A phenylalanine in a loop of the target, with a lysine and a proline as its neighbours, lay between the two loops that the starting nanobody brought to the site. The target was a bacterial protein containing a uracil-DNA glycosylase-like domain, and the sequence may cover just one domain. Every structure and binding outcome here was computed rather than measured.

Target: MKNANVMWVGLSAKKAINAEICAPLHIDTNTGKLVAEIEARCRHASFYKTNLVKFPPLDSKGKLRYPTPEECVLCYPELQVEIQTVNPRVVLLLGNKTATFVLRQIGLQMPKLSYRYRSFEYGGKWYVPIQHPSYIMVYKRKEKNRYVQAVKAVIERLVS

Starting nanobody: QVQLVESGGGLVQAGDSLRLACAASGITVSTYSMGWFRQAPGKEREYIARILAIGSYTYYADSVKGRYTISRDNAKNTAYLQMNSLKPEDTANYYCAASKLPTANDLEELYNYWGQGTQVTVSS

Predicted complex (target, then binder):
């Protein structure tokens, strides 16, 4: 039985080695390291990590691409079961594509992101779109500490 | 009527290999995500591995990664778990499970059908 009060939801699996999928937000990635830093600073929170799309979407050359809307729809029922079973208080939606899709499924619109995160209550849970950690590390490195503090703050406010 | 029947369990020594089979009827193994779970005495059932309906991608629990391989044979409608370098802590009842979802996860709740289990005992 897996229980956690905070769920991280990324967009898709990123790679497979001999058909074996790598774990979401793995510590060996820059994204996973930033997530681990945030998690280490949060008190009274426990974490579950997943993706909307459970396989790596590849183009005809075998390179990672964005998932199609159809692939998101195909995988969404599994995400719904994960959310129900894990029963988190807070669902962090990582990046624009993930958040736009999931919020639409529950009748909501993706807001413009800042470091004051909007939170949406649905079915007794808080859905919170935030920037994907990889976006911060690639494009907003000077703002990393601000991002860490903002995400920590919203987690701690909503889990209590 | 859906049935999953595990076989291939038994008593082996540490370092041995063993191959479990899960023969399915009432479903087509190639269109379901197949998973293996185990339960040691006095412990909760734990996820081991799964093979997705989509793309036959595989996932493994950290405790078995590198030692176990999940596969399937569509012609025989059977899923397999190859277990190498067995340790006494691998002693458990092993369950096959099938999910209607094409990308099932490591959560038991995602699996619709379950076998009755096959016992694996690894002596030192």
């Amino acid at each position: 039985m897996k229980n956690a009060n905070v769920m991280w939801v990324g967009l898709s699996a990123k790679k497979a080695i001999n058909a074996e999928i790598c774990a979401p937000l793995h510590i060996d990635t820059n994204t996973g390291k930033l997530v681990a830093e945030i998690e280490a600073r949060c008190r009274h929170a426990s974490f579950y990590k997943t993706n909307l799309v459970k396989f790596p979407p590849l183009d005809s050359k075998g390179k990672l691409r964005y998932p199609t809307p159809e692939e998101c729809v195909l995988c969404y029922p599994e995400l719904q079961v994960e959310i129900q079973t894990v029963n988190p208080r807070v669902v962090l939606l990582l990046g624009n594509k993930t958040a736009t899709f999931v919020l639409r499924q529950i009748g909501l619109q993706m807001p413009k992101l800042s470091y004051r995160y909007r939170s949406f209550e649905y079915g007794g849970k808080w859905y919170v779109p935030i920037q994907h950690p990889s976006y911060i590390m690639v494009y907003k490195r000077k703002e990393k500490n601000r991002y860490v503090q903002a995400v920590k703050a919203v987690i701690e406010r909503l889990v209590s | 009527q859906v049935q999953l029947v595990e076989s291939g369990g038994g008593l082996v020594q540490a370092g041995d290999s063993l191959r479990l089979a899960c023969a399915a009827s009432g479903i087509t193994v190639s269109t379901y995500s197949m998973g293996w779970f185990r339960q040691a005495p006095g412990k909760e059932r734990e996820y081991i591995a799964r093979i997705l309906a989509i793309g036959s991608y595989t996932y493994y629990a950290d405790s078995v990664k590198g030692r176990y391989t999940i596969s399937r044979d569509n012609a025989k409608n059977t899923a397999y778990l190859q277990m190498n370098s067995l340790k006494p802590e691998d002693t458990a009842n092993y369950y096959c499970a099938a999910s209607k979802l094409p990308t099932a996860n490591d959560l038991e709740e995602l699996y619709n059908y379950w076998g009755q289990g096959t016992q694996v005992t690894v002596s030192s």

Residues are numbered sequentially along each chain, not by an antibody scheme. The binder's CDR2 lay against the target's loops around Ile21 and Phe55, while its CDR3 ran along the helical stretch from Leu74 to Thr85. Every replacement was in the binder, and each round started from, and was compared with, the best design so far.

The first round, Thr58Lys in CDR2, left the modelled interaction about unchanged. The threonine had made backbone-to-backbone hydrogen bonds with target Ala19 and Ile21, plus another bond to the Ala19 backbone. Lysine only grazed this loop, and the contacts do not explain why that cost so little. It was not kept.

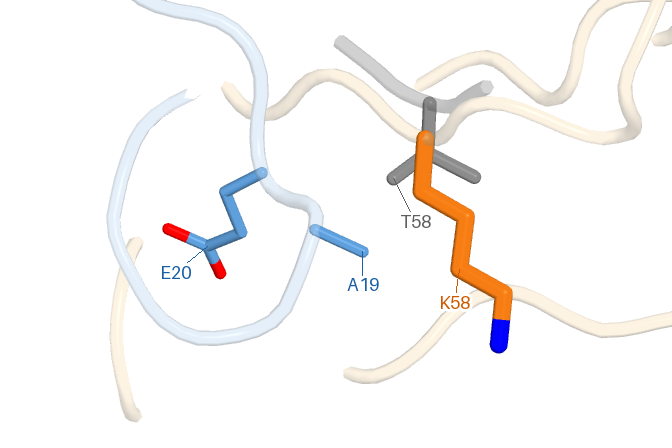
Thr58Lys beside Ala19 and Glu20, with the old side chain gray, the new one orange and target residues blue. Each close-up shows one of several predicted models, with close polar atoms joined by dashes; a bond that most other predictions lack is treated as absent in the text.

Asp106Gln and Glu109Trp, together in CDR3, also made little difference to predicted binding. Glutamine gave up a salt bridge with target Lys2 and rested against Met1, while tryptophan kept the packing on target Thr85 and added a hydrogen bond to it. Binder Asn105 lost its bonds to target Tyr48 and Glu82. Gains and losses may have cancelled, and neither replacement was retained.

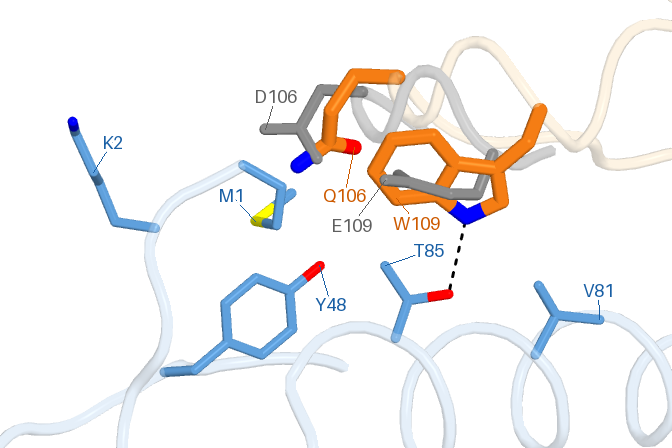
Asp106Gln and Glu109Trp with target Met1, Lys2, Tyr48, Val81 and Thr85.

With Thr58Arg, the computed interaction again held steady. Arginine preserved the backbone pairing with target Ala19 and Ile21, and traded the extra bond to Ala19 for one to the Asn18 backbone. Main-chain pairing can accommodate many side chains, which may explain the tolerance. Threonine stayed.

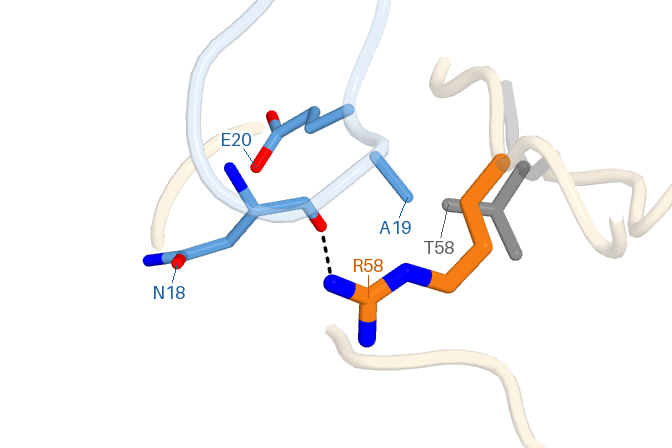
Thr58Arg near target Asn18, Ala19 and Glu20.

Ile54Gly, in CDR2, weakened the modelled interaction. The isoleucine had lain against target Phe55 and Leu74, and the variant could not be placed reliably. Glycine probably both uncovered this hydrophobic patch and loosened the binder's loop.

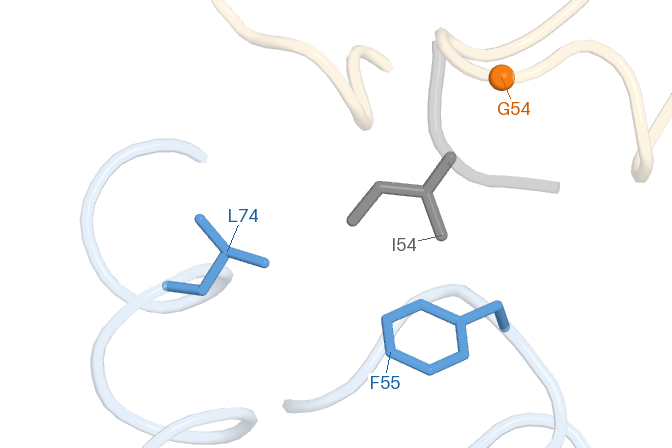
Ile54Gly laid onto the earlier design's pose, with target Phe55 and Leu74.

Predicted binding also fell with Tyr59Arg in CDR2 and Leu107Ser in CDR3. The tyrosine had touched target Ile21 and hydrogen-bonded to the Lys54 backbone, and the leucine had nestled among target Lys2, Glu82 and Thr85. The new binding position was uncertain. Either replacement could have cost nonpolar packing, and their effects cannot be separated.

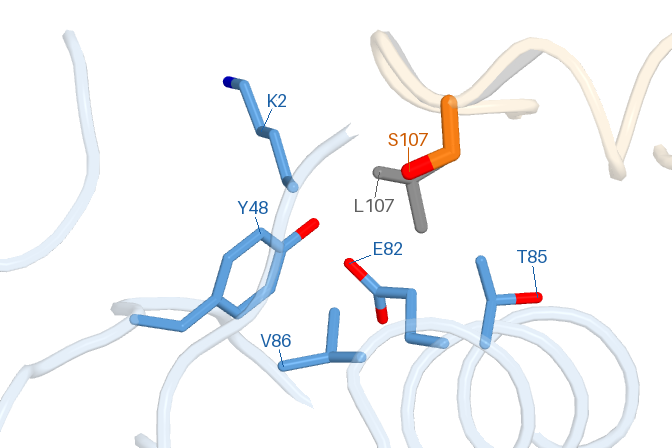
Leu107Ser laid onto the earlier design's pose, with target Lys2, Tyr48, Glu82, Thr85 and Val86.

Tyr57Met gave a weaker computed interaction. This CDR2 tyrosine had sat in a largely nonpolar nook formed by target Ala16, Ala19, Ile21, Phe55 and Pro56. No dependable arrangement emerged with methionine, suggesting that a flexible hydrophobic chain was a poor substitute for a flat ring.

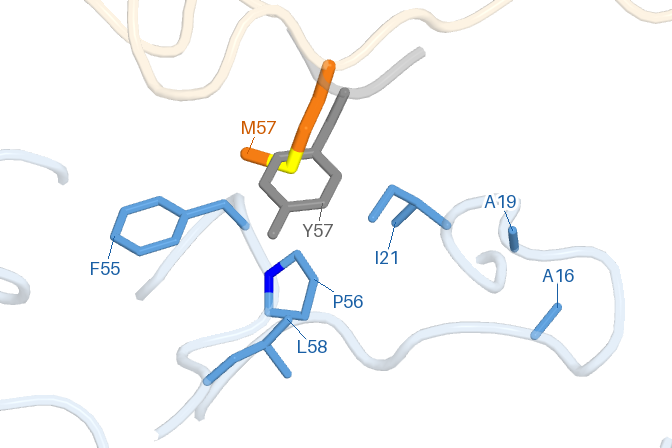
Tyr57Met among target Ala16, Ala19, Ile21, Phe55, Pro56 and Leu58.

The modelled interaction was weaker after Thr103Met in CDR3. Threonine had fitted against target Lys54 and Phe55 while hydrogen-bonding to Glu78. The variant's placement was unclear, but methionine is longer and has no hydroxyl to offer the carboxylate, and either difference might have mattered.

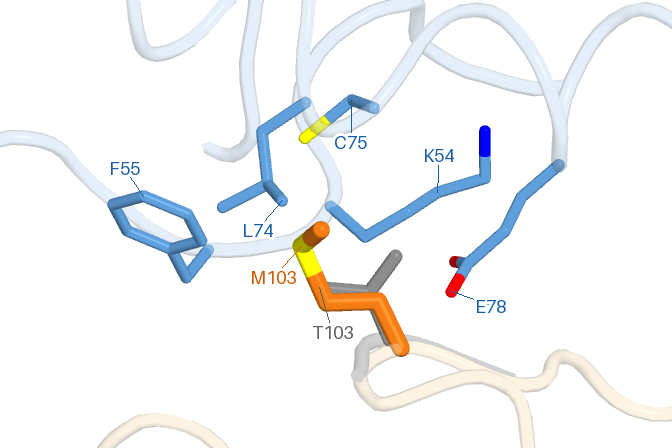
Thr103Met with target Lys54, Phe55, Leu74, Cys75 and Glu78.

Leu101Phe, in CDR3, strengthened the modelled interaction and was carried forward. Leucine had reached only target Glu78, whereas the ring spread across Pro77, Glu78 and Val81. Covering more of the helix's nonpolar surface apparently outweighed the loss of binder Ile54's contact with target Leu74 and binder Ala104's backbone bond to target Glu78.

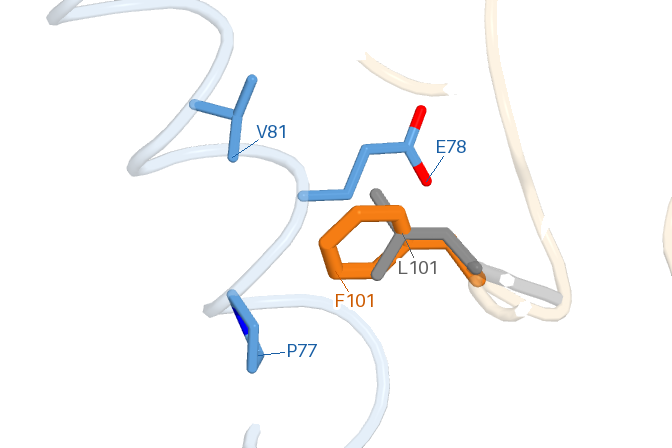
Leu101Phe against target Pro77, Glu78 and Val81.

Tyr57Ala then reduced predicted binding. Alanine kept only a glancing contact with target Ile21. Although binder Ala104 regained its bond to target Glu78, binder Thr58 lost its backbone pairing and binder Tyr60 came away from target Glu20. The ring may therefore have held its neighbours in place as well as filling the nook.

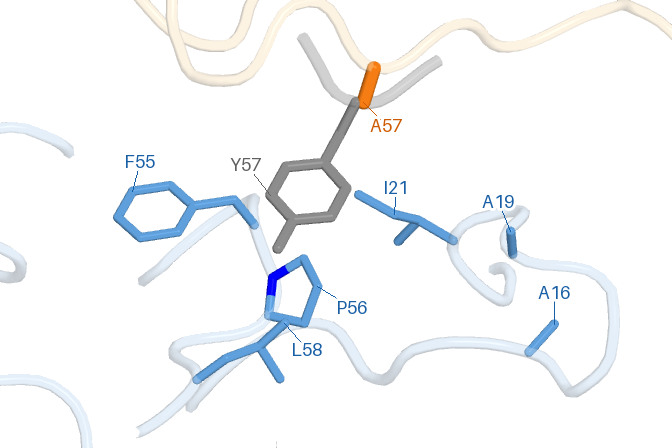
Tyr57Ala with target Ala16, Ala19, Ile21, Phe55, Pro56 and Leu58.

Tyr57Phe left the computed interaction essentially level. Phenylalanine still met target Ala19, Ile21, Phe55 and Pro56, losing only Ala16. This pointed to the ring, rather than the hydroxyl, as the useful part. Tyrosine remained in the best design so far.

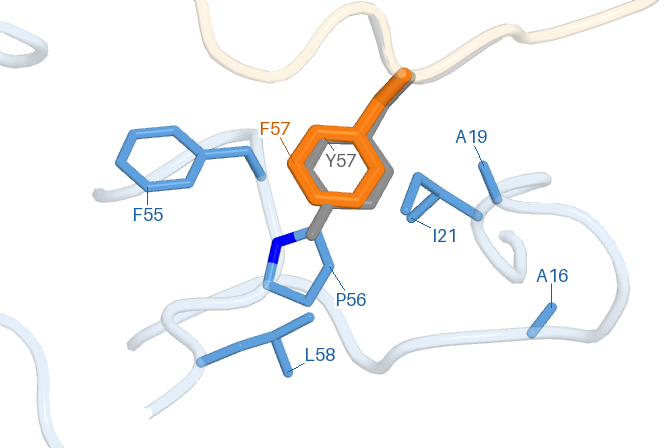
Tyr57Phe among target Ala16, Ala19, Ile21, Phe55, Pro56 and Leu58.

Combining Tyr57Arg with Leu107Ile made the modelled interaction far weaker. The variant had no trustworthy placement. Arginine brought a charge where the ring had met nonpolar target residues, a plausible cause, although isoleucine's different branching may also have disturbed the fit near target Glu82 and Thr85.

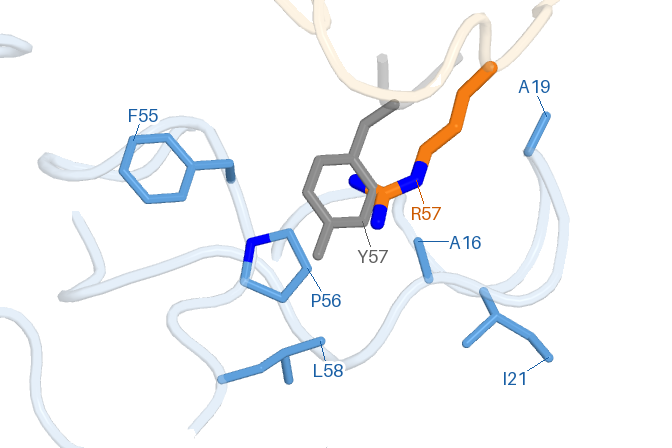
Tyr57Arg with target Ala16, Ala19, Ile21, Phe55, Pro56 and Leu58.

A large drop in predicted binding followed Thr103His. Histidine kept the packing on target Lys54 and Phe55 and reached Leu74 and Cys75 too, but lost the hydrogen bond to Glu78. Binder Pro102 also left target Leu74, while binder Leu107 gained target Tyr48. Taken with the methionine result, this suggested that the position needed a small hydrogen-bond donor more than extra bulk.

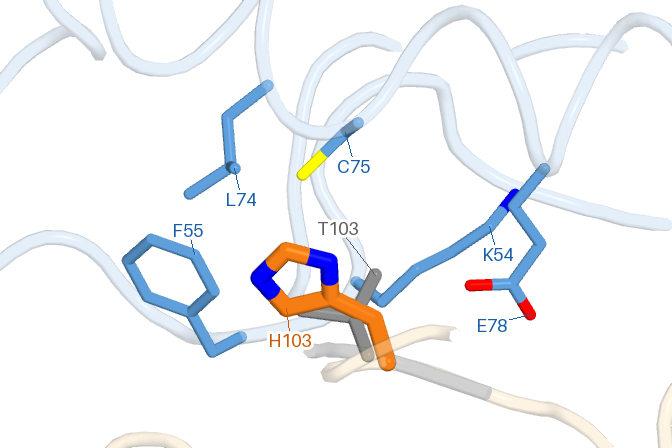
Thr103His with target Lys54, Phe55, Leu74, Cys75 and Glu78.

Thr58Lys, now tried alongside Phe101, made the computed interaction stronger and was kept. Lysine made the same backbone bonds to target Ala19 and Ile21 as threonine had. The gains lay away in CDR3, where Ala104 bonded to target Glu78, Asn105 touched target Lys54 and Asp106 bonded to target Tyr48. Local contacts do not explain the improvement, and the first round's neutral result suggests that it depended on context.

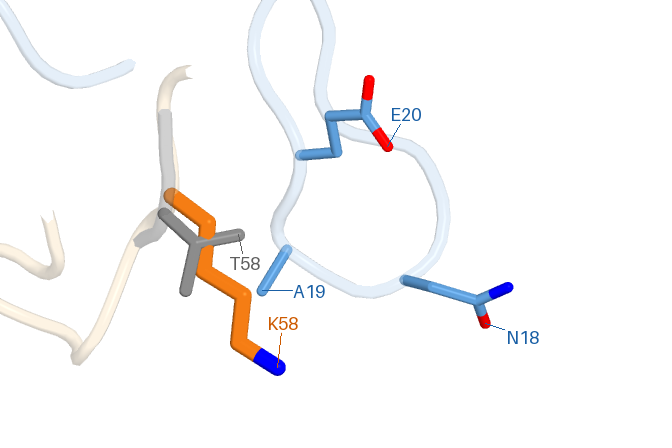
Thr58Lys beside target Asn18, Ala19 and Glu20.

With Tyr57Asn, the modelled interaction became much weaker. The small polar side chain touched only target Ile21, abandoning the rest of the nook. Binder Lys58 lost its backbone bond to target Ala19, and two CDR3 residues, Pro102 and Asn105, lost packing contacts. Again the ring seemed to support more than its immediate surroundings.

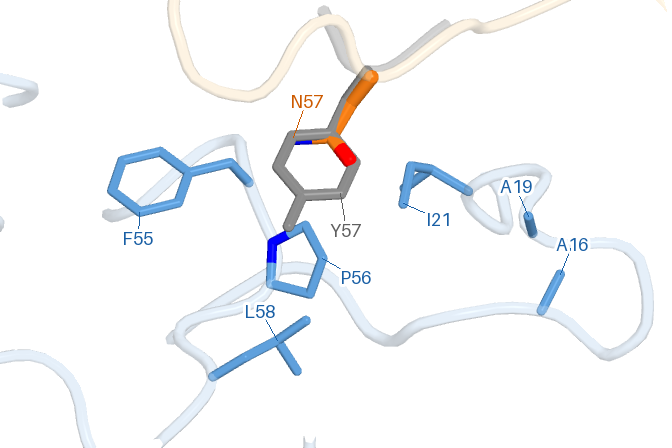
Tyr57Asn with target Ala16, Ala19, Ile21, Phe55, Pro56 and Leu58.

Asn105Gly and Asn112Asp, both in CDR3, greatly strengthened the modelled interaction, and both were carried forward. Asn105 had lain against target Lys54 and Glu82 and hydrogen-bonded to the latter. Glycine instead bonded through its backbone to target Glu78, as binder Ala104 lost its own bond there. Binder Leu110 gained packing on target Glu82, and binder Thr103 left target Lys54. Glycine may have let the loop settle better on the helix. Position 112 made no persistent target contact before or after, but an indirect effect is possible, so neither replacement can take the credit alone.

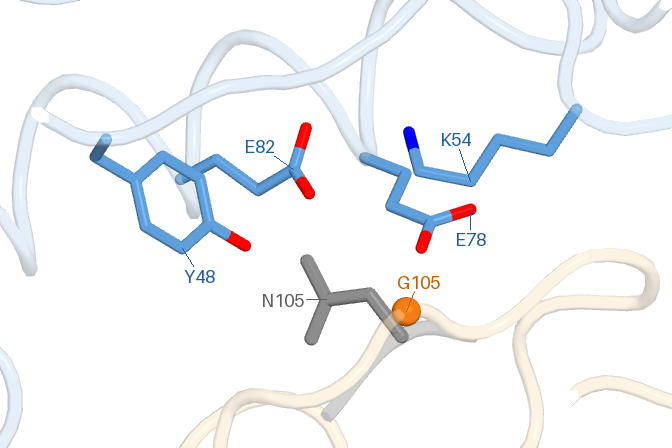
Asn105Gly with target Tyr48, Lys54, Glu78 and Glu82.

Tyr59Glu with Leu110Gly left predicted binding far weaker. The tyrosine had covered target Ile21 and Ala23 and bonded to the Lys54 backbone, whereas glutamate merely brushed the loop around Ile21. In CDR3, glycine reduced leucine's packing on target Glu78, Val81 and Glu82 to a faint touch on Val81. The binder also lost its salt bridge to target Lys2 and a hydrogen bond to His26. Both replacements stripped away packing, so either could have been responsible.

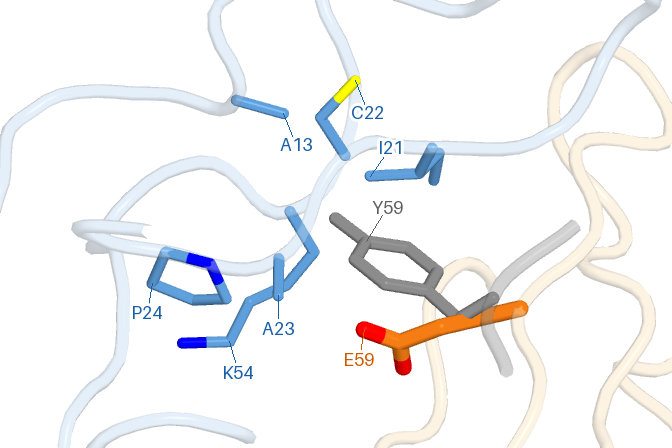
Tyr59Glu with target Ala13, Ile21, Cys22, Ala23, Pro24 and Lys54.

The computed interaction weakened sharply under Phe101Leu and Glu109Gln. Leucine withdrew from target Pro77 and Val81, keeping only Glu78, while glutamine rested on target Thr85 as glutamate had. Binder Leu110 lost target Glu82, and a salt bridge from binder Lys65 to target Glu20 evidently did not compensate. Given the earlier gain from Leu101Phe alone, losing the ring was the likelier cause, though the change of charge may have contributed.

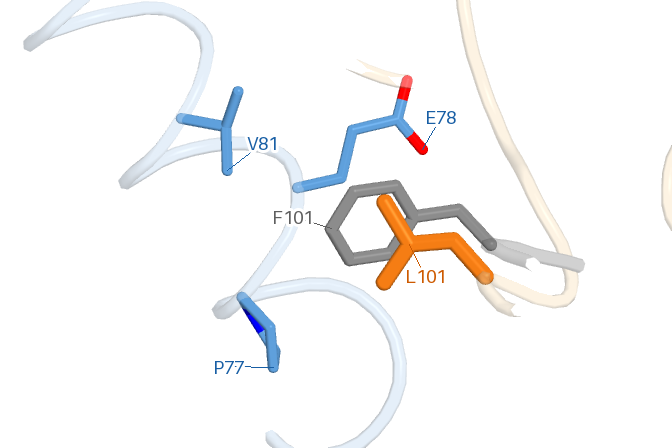
Phe101Leu against target Pro77, Glu78 and Val81.

Tyr57Gly made the modelled interaction much weaker. With no side chain, the position only skimmed target Ile21, and binder Leu110 again lost target Glu82. The emptied nook was the probable cause, in keeping with the other nonaromatic replacements here.

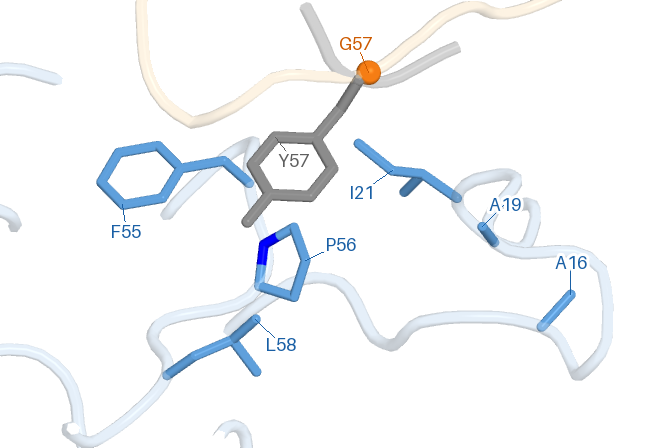
Tyr57Gly with target Ala16, Ala19, Ile21, Phe55, Pro56 and Leu58.

The best design overall carried Thr58Lys, Leu101Phe, Asn105Gly and Asn112Asp. Its interface was modelled with confidence, and its predicted binding was far stronger than that of the starting nanobody.

Final design: QVQLVESGGGLVQAGDSLRLACAASGITVSTYSMGWFRQAPGKEREYIARILAIGSYKYYADSVKGRYTISRDNAKNTAYLQMNSLKPEDTANYYCAASKFPTAGDLEELYDYWGQGTQVTVSS

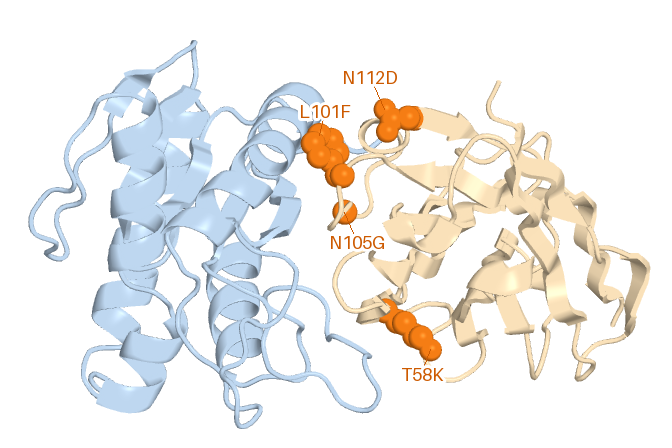
The whole final complex, with the target pale blue, the binder pale orange and the side chains that differ from the start as orange spheres.

For this target, the predictions favored an aromatic ring at binder position 57, tyrosine or phenylalanine, in the nook bounded by target Ile21, Phe55 and Pro56. They favored another ring at 101 across target Pro77, Glu78 and Val81, a hydrophobic isoleucine at 54 against target Phe55, and a small threonine at 103 bonding to target Glu78. Binder position 58 paired through its backbone with target Ala19 and Ile21 and tolerated long basic side chains, with lysine preferred once Phe101 was present.

Evidence from paired replacements was less direct. It supported glycine at binder position 105 together with aspartate at 112, and keeping the binder's Tyr59, Leu107 and Leu110 for packing, while 106 and 109 appeared more forgiving. The predictions argued against nonaromatic residues at 57, bulky ones at 103, glycine at 54, and trading the binder's nonpolar packing surfaces for charged or very small side chains.